# Nanobody design against a Burkholderiaceae immunity protein 52 domain

A helical tryptophan, just ahead of a β-strand, is the landmark of this site on the Immunity protein 52 domain-containing protein from Burkholderiaceae.

Target sequence: MSPASRLGAWTTVAKVLSEAVKIWRPLLATVDTRTYDGVFPDRPGVGWMIYLPTILTEQHVPEARALVSVLDENNKQIGTIVVSVTDAPFSGTDPEHVRSANAIEVRLVDQDLLPRYIDL

Starting nanobody: QVQLQESGGGLVQAGGSLRLSCAASGRTLSNSIVGWFRKAPGKEREFVAAIDWSSGITYYADSVKGRFAFSRDNAKNTVYLQMNSLKPEDTAVYYCVAIERLSLNSGPILRISYWGQGTQVTVSS

In silico complex, binder last:
Amino acid sequence: MSPASRLGAWTTVAKVLSEAVKIWRPLLATVDTRTYDGVFPDRPGVGWMIYLPTILTEQHVPEARALVSVLDENNKQIGTIVVSVTDAPFSGTDPEHVRSANAIEVRLVDQDLLPRYIDL
Amino acid sequence: QVQLQESGGGLVQAGGSLRLSCAASGRTLSNSIVGWFRKAPGKEREFVAAIDWSSGITYYADSVKGRFAFSRDNAKNTVYLQMNSLKPEDTAVYYCVAIERLSLNSGPILRISYWGQGTQVTVSS
Repeated sequence: MSPASRLGAWTTVAKVLSEAVKIWRPLLATVDTRTYDGVFPDRPGVGWMIYLPTILTEQHVPEARALVSVLDENNKQIGTIVVSVTDAPFSGTDPEHVRSANAIEVRLVDQDLLPRYIDL
Repeated sequence: QVQLQESGGGLVQAGGSLRLSCAASGRTLSNSIVGWFRKAPGKEREFVAAIDWSSGITYYADSVKGRFAFSRDNAKNTVYLQMNSLKPEDTAVYYCVAIERLSLNSGPILRISYWGQGTQVTVSS
């Protein structure tokens, strides 16, 4: 078991995710998406954080609590981490946290930014 | 569910060595990237090293290159991090993290859902 509270502040977790992204260049990456029920079962959930390989702004995802640019070794942006909770470690049993993650999920699907598993 | 258990920490003099272990139960690590991160008092959590289990390719932070080395034991579902030439600034709680791939053929999708409990490494001068 890997309790979310041992990850520390959201900025530390985003750093871990950023490093994983830079190393493996995924099409999508998430943190803590298995701890709650999302909105769309045919797609990855948002969880605490989701990395997408596109440049996202507040206009794209106004529900995000933070947006973190992920840069390559040449300081060019390769994508964006979208963060659902910034004032506590994410808890899949906290309805406010789940609501935040799910609001982002709905927004991303509405914008055609969250791929289905079958398309990956 | 996968559970990760770190071990091998302890107190060691500067210049000494320790070998950390990260053992998984519940499922194999063969589809995973296993990473080590550390948290020192007063510092943010930092990346130490990672191994892509399937390819065997390893990655190291600049601060540990040449001093730390991975090995693995598929039969025991365990990775090892050999830490040599330890310095006081290596003092930290070390955490292993399993970064899950959705399948072997879906390598471009990562999920970070498995974290260890941590093991304390203390390097005295």

In the starting design, the nanobody's CDR3 made backbone hydrogen bonds along the target from Leu27 to Asp32. Its CDR1 and CDR2 met that tryptophan, Trp24, while its framework covered the adjoining helical surface. Numbering is sequential along each chain and follows no antibody scheme. Every structure and binding effect described here was computed, and none was measured.

## 1. Pro108Tyr and Tyr114His

With Pro108Tyr and Tyr114His in CDR3, interaction with the target was predicted to be favoured. Tyr108 kept proline's backbone hydrogen bond to target Leu27, lay against Trp24 and Pro26, and hydrogen-bonded to the Trp24 backbone. Binder position 114 lost only a glancing contact with target Arg34. The new tyrosine seemed the likelier contributor, although this pair could not establish that. The mutant became the working design.

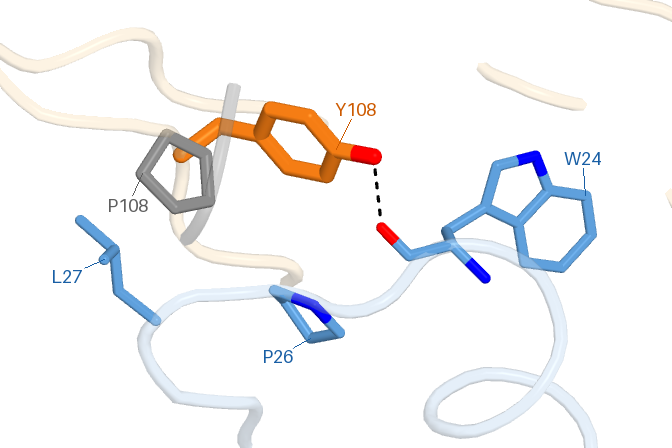
Pro108Tyr, with the old side chain in gray, the new one in orange, and target Trp24, Pro26 and Leu27 in blue. In every panel, a dashed line is a polar contact in that particular model; the discussion ignores those that don't recur across predictions.

## 2. Tyr59Met and Glu100Pro

The mutations were Tyr59Met in CDR2 and Glu100Pro in CDR3, and the modelled hold on the target was far looser. Tyr59 had rested on target Trp24, and Glu100 had formed a salt bridge with target Arg34. The mutant could not be placed reliably, so a lost charge pair, a lost ring and a proline-distorted loop all remained possible causes. Neither mutation was kept.

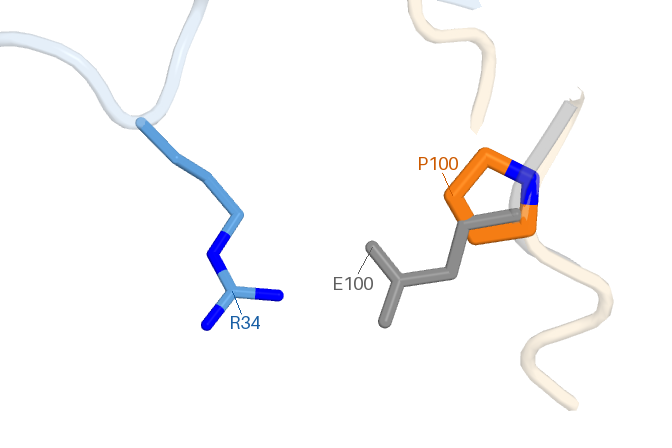
Glu100Pro near target Arg34, with the mutant overlaid on the working design's pose.

## 3. Ile99Val and Ile112Ala

As a result of Ile99Val and Ile112Ala, predicted affinity decreased. Shortening these CDR3 side chains took position 99 out of steady contact with target Trp24, and position 112 away from target Leu17 and Val31. Ala112 retained the backbone bonds to target Thr30 and Asp32, suggesting that the cost lay in lost hydrophobic contact. Both isoleucines stayed.

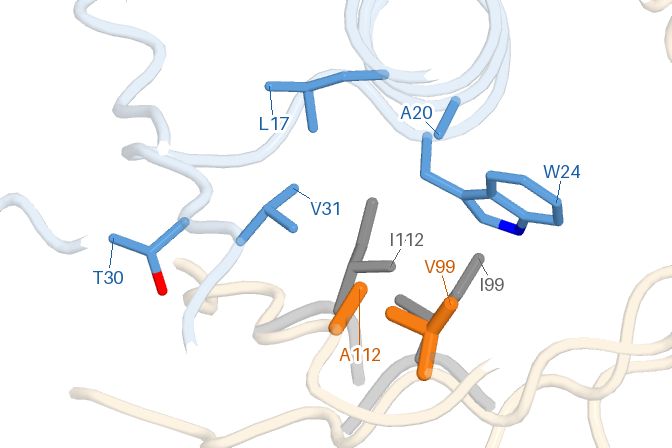
Ile112Ala and Ile99Val among target Leu17, Ala20, Trp24, Thr30 and Val31.

## 4. Ile99Pro and Leu110Asp

Adding Ile99Pro and Leu110Asp to CDR3 was expected to make binding much weaker. Ile99 had touched target Trp24, while Leu110 had nestled among target Trp24, Pro26 and Ala29. No dependable arrangement of the complex emerged. Burying a carboxylate in that nonpolar pocket would probably be costly, and proline may also have disturbed the loop's base. The pair was dropped.

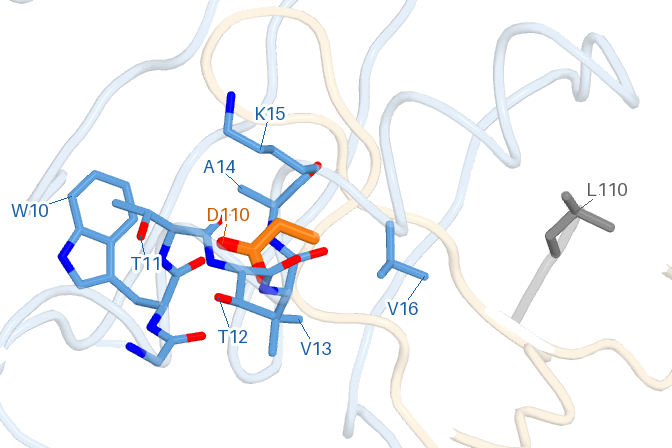
Leu110Asp overlaid on the working design's pose, with target residues Ala9 through Val16.

## 5. Ile109Thr

Under Ile109Thr, the computed interaction was essentially unaffected. This CDR3 residue still touched target Leu28 but no longer reached Tyr117. Contacts appeared elsewhere, including a hydrogen bond from binder Tyr59 to target Trp24, and may have offset the loss. The working design retained isoleucine.

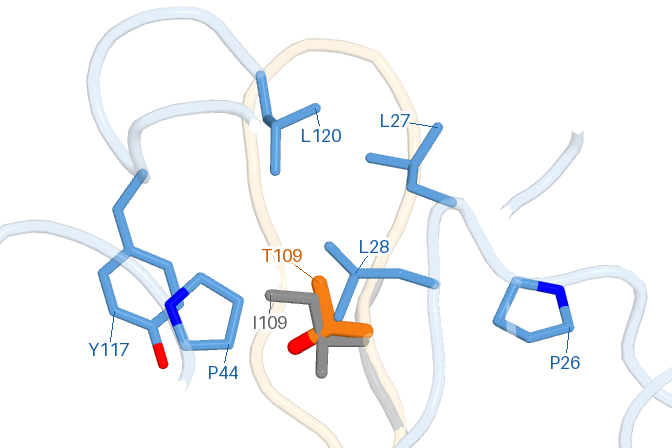
Ile109Thr beside target Leu28, Pro44, Tyr117 and Leu120.

## 6. Leu110Ile and Ile112Tyr

Leu110Ile and Ile112Tyr together left the nanobody with a far looser predicted grip. The original residues had fitted against target Trp24, Pro26 and Ala29, and target Leu17 and Val31, respectively. With no trustworthy structure for the mutant, the cause was uncertain: branching near the backbone at 110 or a buried hydroxyl at 112 could each have fitted poorly. Both were discarded.

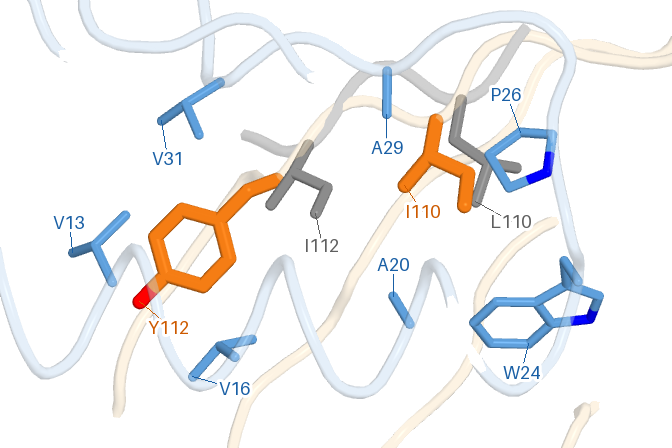
Leu110Ile and Ile112Tyr with target Val13, Val16, Ala20, Trp24, Pro26, Ala29 and Val31.

## 7. Leu110Val

Leu110Val lowered the computed affinity. Valine preserved the backbone bonds to target Leu28 and Thr30 and still met Pro26 and Ala29, but fell short of Trp24. Binder Leu104 also came away from target Leu27. Leucine's extra length appeared useful for spanning the gap from strand to tryptophan, and it was retained.

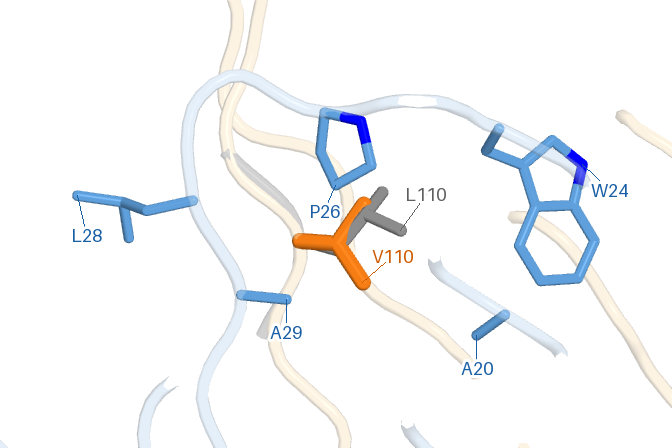
Leu110Val among target Ala20, Trp24, Pro26, Leu28 and Ala29.

## 8. Ser106Leu and Ile112Phe

Introducing Ser106Leu and Ile112Phe into CDR3 was predicted to leave binding about the same. Where serine had only grazed target Leu27 and Leu120, Leu106 settled against both and formed a backbone bond with Leu120. Phe112 kept isoleucine's contacts and added target Ala20, so an aromatic ring apparently fitted there. The contacts did not explain why these additions brought no gain, and neither mutation was adopted.

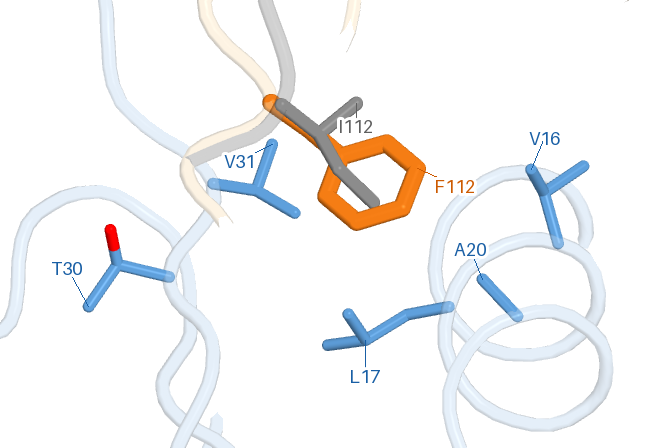
Ile112Phe with target Val16, Leu17, Ala20, Thr30 and Val31.

## 9. Ser113Leu

In the Ser113Leu mutant, the modelled interaction was favoured. Serine at this CDR3 position had scarcely reached target Asp32, whereas leucine lay against it. Binder Ile112 also gained contact with target Val16, and binder Gln1 with target Arg34. Since leucine cannot pair with a charge, the benefit plausibly came from covering more surface or seating the neighbouring residue more snugly. Leu113 joined the working design.

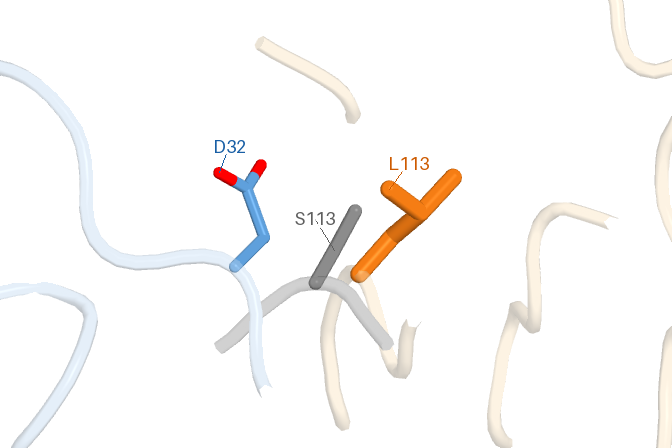
Ser113Leu beside target Asp32.

## 10. Tyr59Lys and His114Thr

The mutations Tyr59Lys and His114Thr gave a tighter predicted hold. In CDR2, Lys59 touched target Ile23 as well as Trp24, presumably through its long hydrocarbon stem. Thr114 remained peripheral, brushing target Leu7 where histidine had brushed Arg6 and Leu7. Binder Arg111 gained contact with target Val31. The mutations' contributions could not be separated, and both were carried forward.

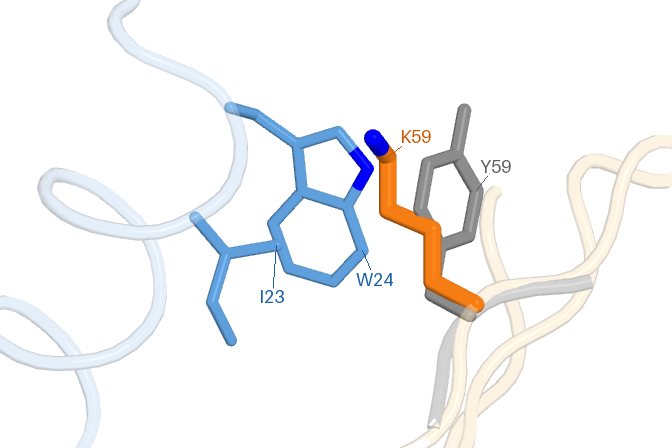
Tyr59Lys beside target Ile23 and Trp24.

## 11. Ser106Gly and Leu113Val

Following Ser106Gly and Leu113Val, predicted affinity fell sharply. Gly106, like serine, only skimmed target Leu27 and Leu120, but Val113 largely withdrew from target Asp32. Binder Arg111 lost its salt bridge to that aspartate and its contact with target Val31, and sat near the like-charged target Arg34. Poorer electrostatics or a more flexible loop could have been responsible. The working design was unchanged.

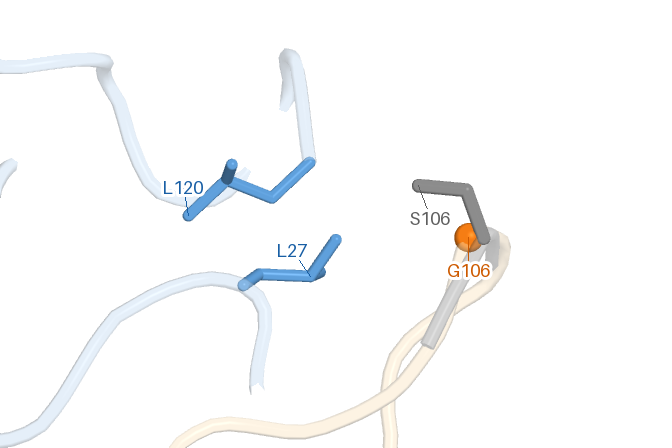
Ser106Gly near target Leu27 and Leu120.

## 12. Tyr108Gly and Leu113Val

Combining Tyr108Gly with Leu113Val was expected to weaken binding greatly. Glycine made backbone bonds to target Leu27 and Leu28 but had no ring to offer Trp24 and Pro26. Val113 again hardly met target Asp32, and binder Leu104 lost target Leu27 and Leu120. Added backbone bonding seemed unable to replace the side-chain contacts, and the mutant was set aside.

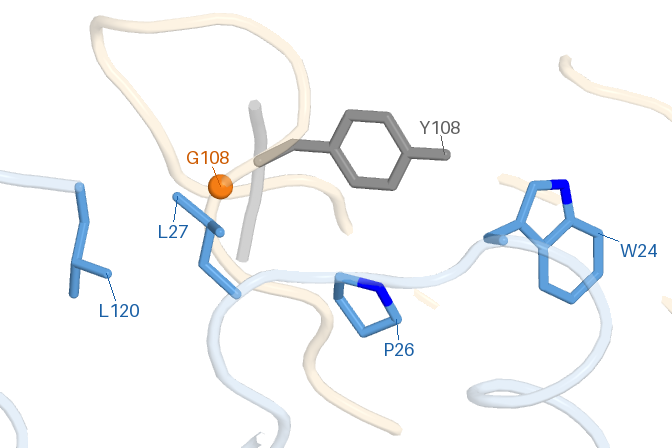
Tyr108Gly with target Trp24, Pro26, Leu27 and Leu120.

## 13. Tyr108Pro

With Tyr108Pro alone, interaction was predicted to be strongly disfavoured. Restoring the starting proline preserved the backbone bond to target Leu27 but removed the ring contacts with Trp24 and Pro26 and the hydrogen bond to the Trp24 backbone. This reversion isolated the tyrosine's value and supported it as the source of the first mutant's gain. Tyr108 stayed.

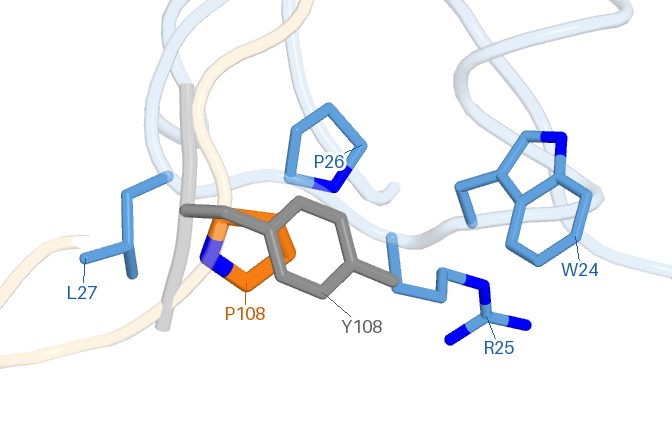
Tyr108Pro beside target Trp24, Arg25, Pro26 and Leu27.

## 14. Lys59Met and Ile109Tyr

Lys59Met and Ile109Tyr made the computed hold much looser. Met59 kept target Ile23 but lost Trp24. Tyr109 stayed on target Leu28 and exchanged Tyr117 for Ala29, Thr30 and Pro44, hydrogen-bonding to Thr30. Meanwhile, binder Tyr108 lost its interactions with target Trp24. Uncovering the tryptophan probably outweighed the new contacts, though either mutation might have driven the result. Neither was retained.

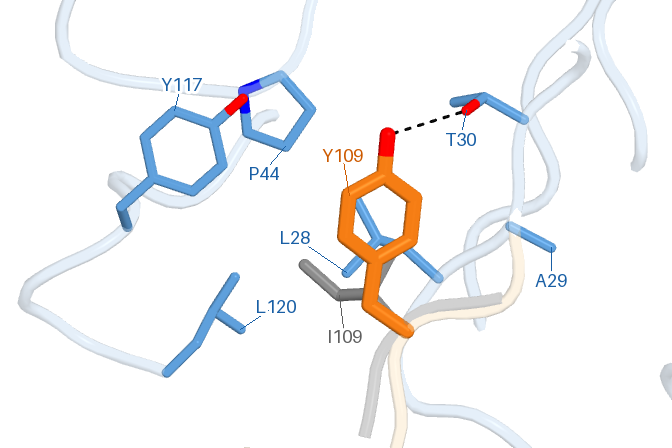
Ile109Tyr among target Leu28, Ala29, Thr30, Pro44, Tyr117 and Leu120.

## 15. Leu110Lys

As a result of Leu110Lys, modelled affinity dropped steeply. Leucine had sat among target Ala20, Trp24 and Pro26, with backbone bonds to Leu28 and Thr30. The mutant bound in a different pose, with Lys110 only just reaching target Thr30 and Asp32. The pocket appeared to reject charge, consistent with the earlier aspartate mutant, and Leu110 remained.

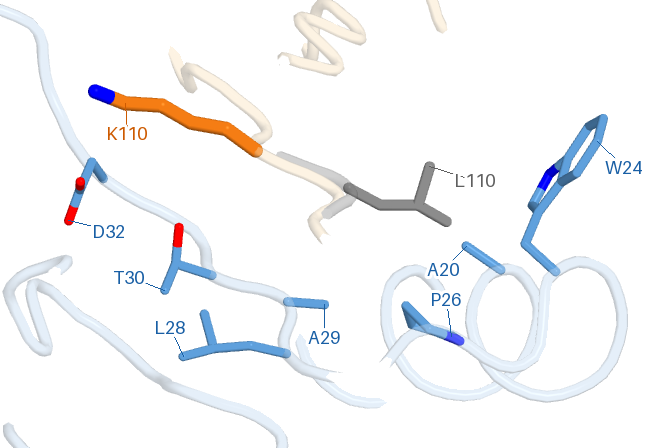
Leu110Lys with target Ala20, Trp24, Pro26, Leu28, Thr30 and Asp32.

## 16. Leu104Met and Ser106Asn

Adding Leu104Met and Ser106Asn to CDR3 was expected to make little difference to binding. Met104 covered target Leu27 and Leu120 as leucine had, and Asn106 made fuller contact with that Leu120 than serine. Binder Gln117 lost target Arg6. This stretch seemed tolerant of chemically similar replacements, but neither was taken up.

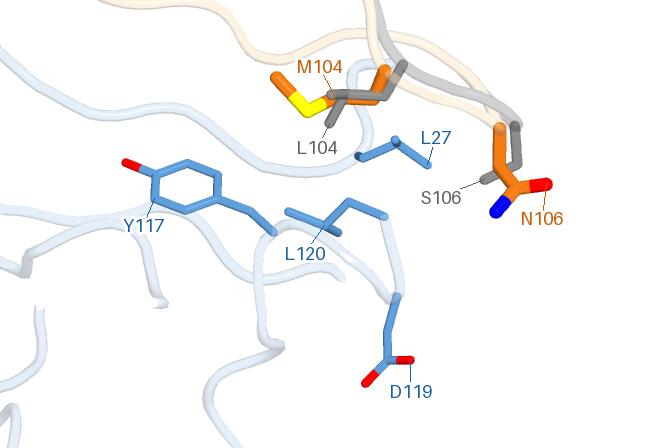
Leu104Met and Ser106Asn near target Leu27, Tyr117, Asp119 and Leu120.

## The resulting design and the target's preferences

The best design was mutant 10, which differed from the start by Tyr59Lys, Pro108Tyr, Ser113Leu and Tyr114Thr. Its predicted binding was far better than the starting nanobody's, and its interface was modelled with confidence.

Final sequence: QVQLQESGGGLVQAGGSLRLSCAASGRTLSNSIVGWFRKAPGKEREFVAAIDWSSGITKYADSVKGRFAFSRDNAKNTVYLQMNSLKPEDTAVYYCVAIERLSLNSGYILRILTWGQGTQVTVSS

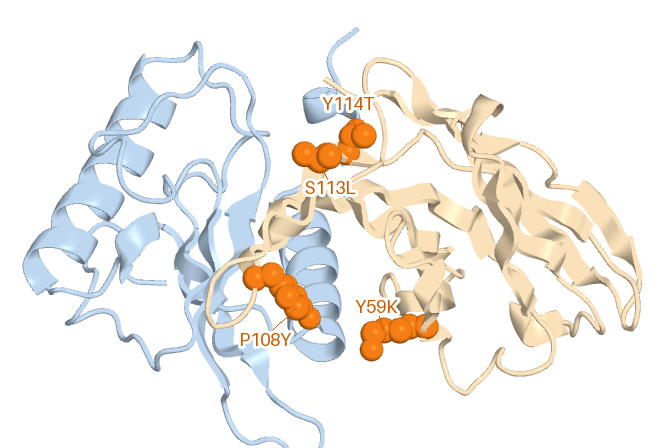
The final complex, with the target in pale blue, the nanobody in pale orange, and side chains that differ from the start as orange spheres.

The predictions favoured a CDR3 that paired its backbone with the target strand and presented nonpolar side chains beside it. The clearest preferences were binder Tyr108 against target Trp24 and Pro26, Leu110 in the adjoining pocket, and Leu113 over target Asp32, which also formed a salt bridge with binder Arg111. Position 112 suited a sizeable hydrophobe, isoleucine or phenylalanine, against target Leu17 and Val31. Lys59 fitted beside target Ile23 and Trp24, though it was never tested alone. Framework Phe37, Phe47 and Trp115 covered the target's helical surface and were never varied.

Binder positions 104, 106 and 109 accepted some substitutions without predicted gain. The predictions argued against charge or a shorter side chain at 110, and against removing the ring at 108. On the less certain evidence of paired mutations, they also discouraged proline at 99 or 100, alanine or tyrosine at 112, valine at 113, and gaining new contacts at the expense of those with target Trp24.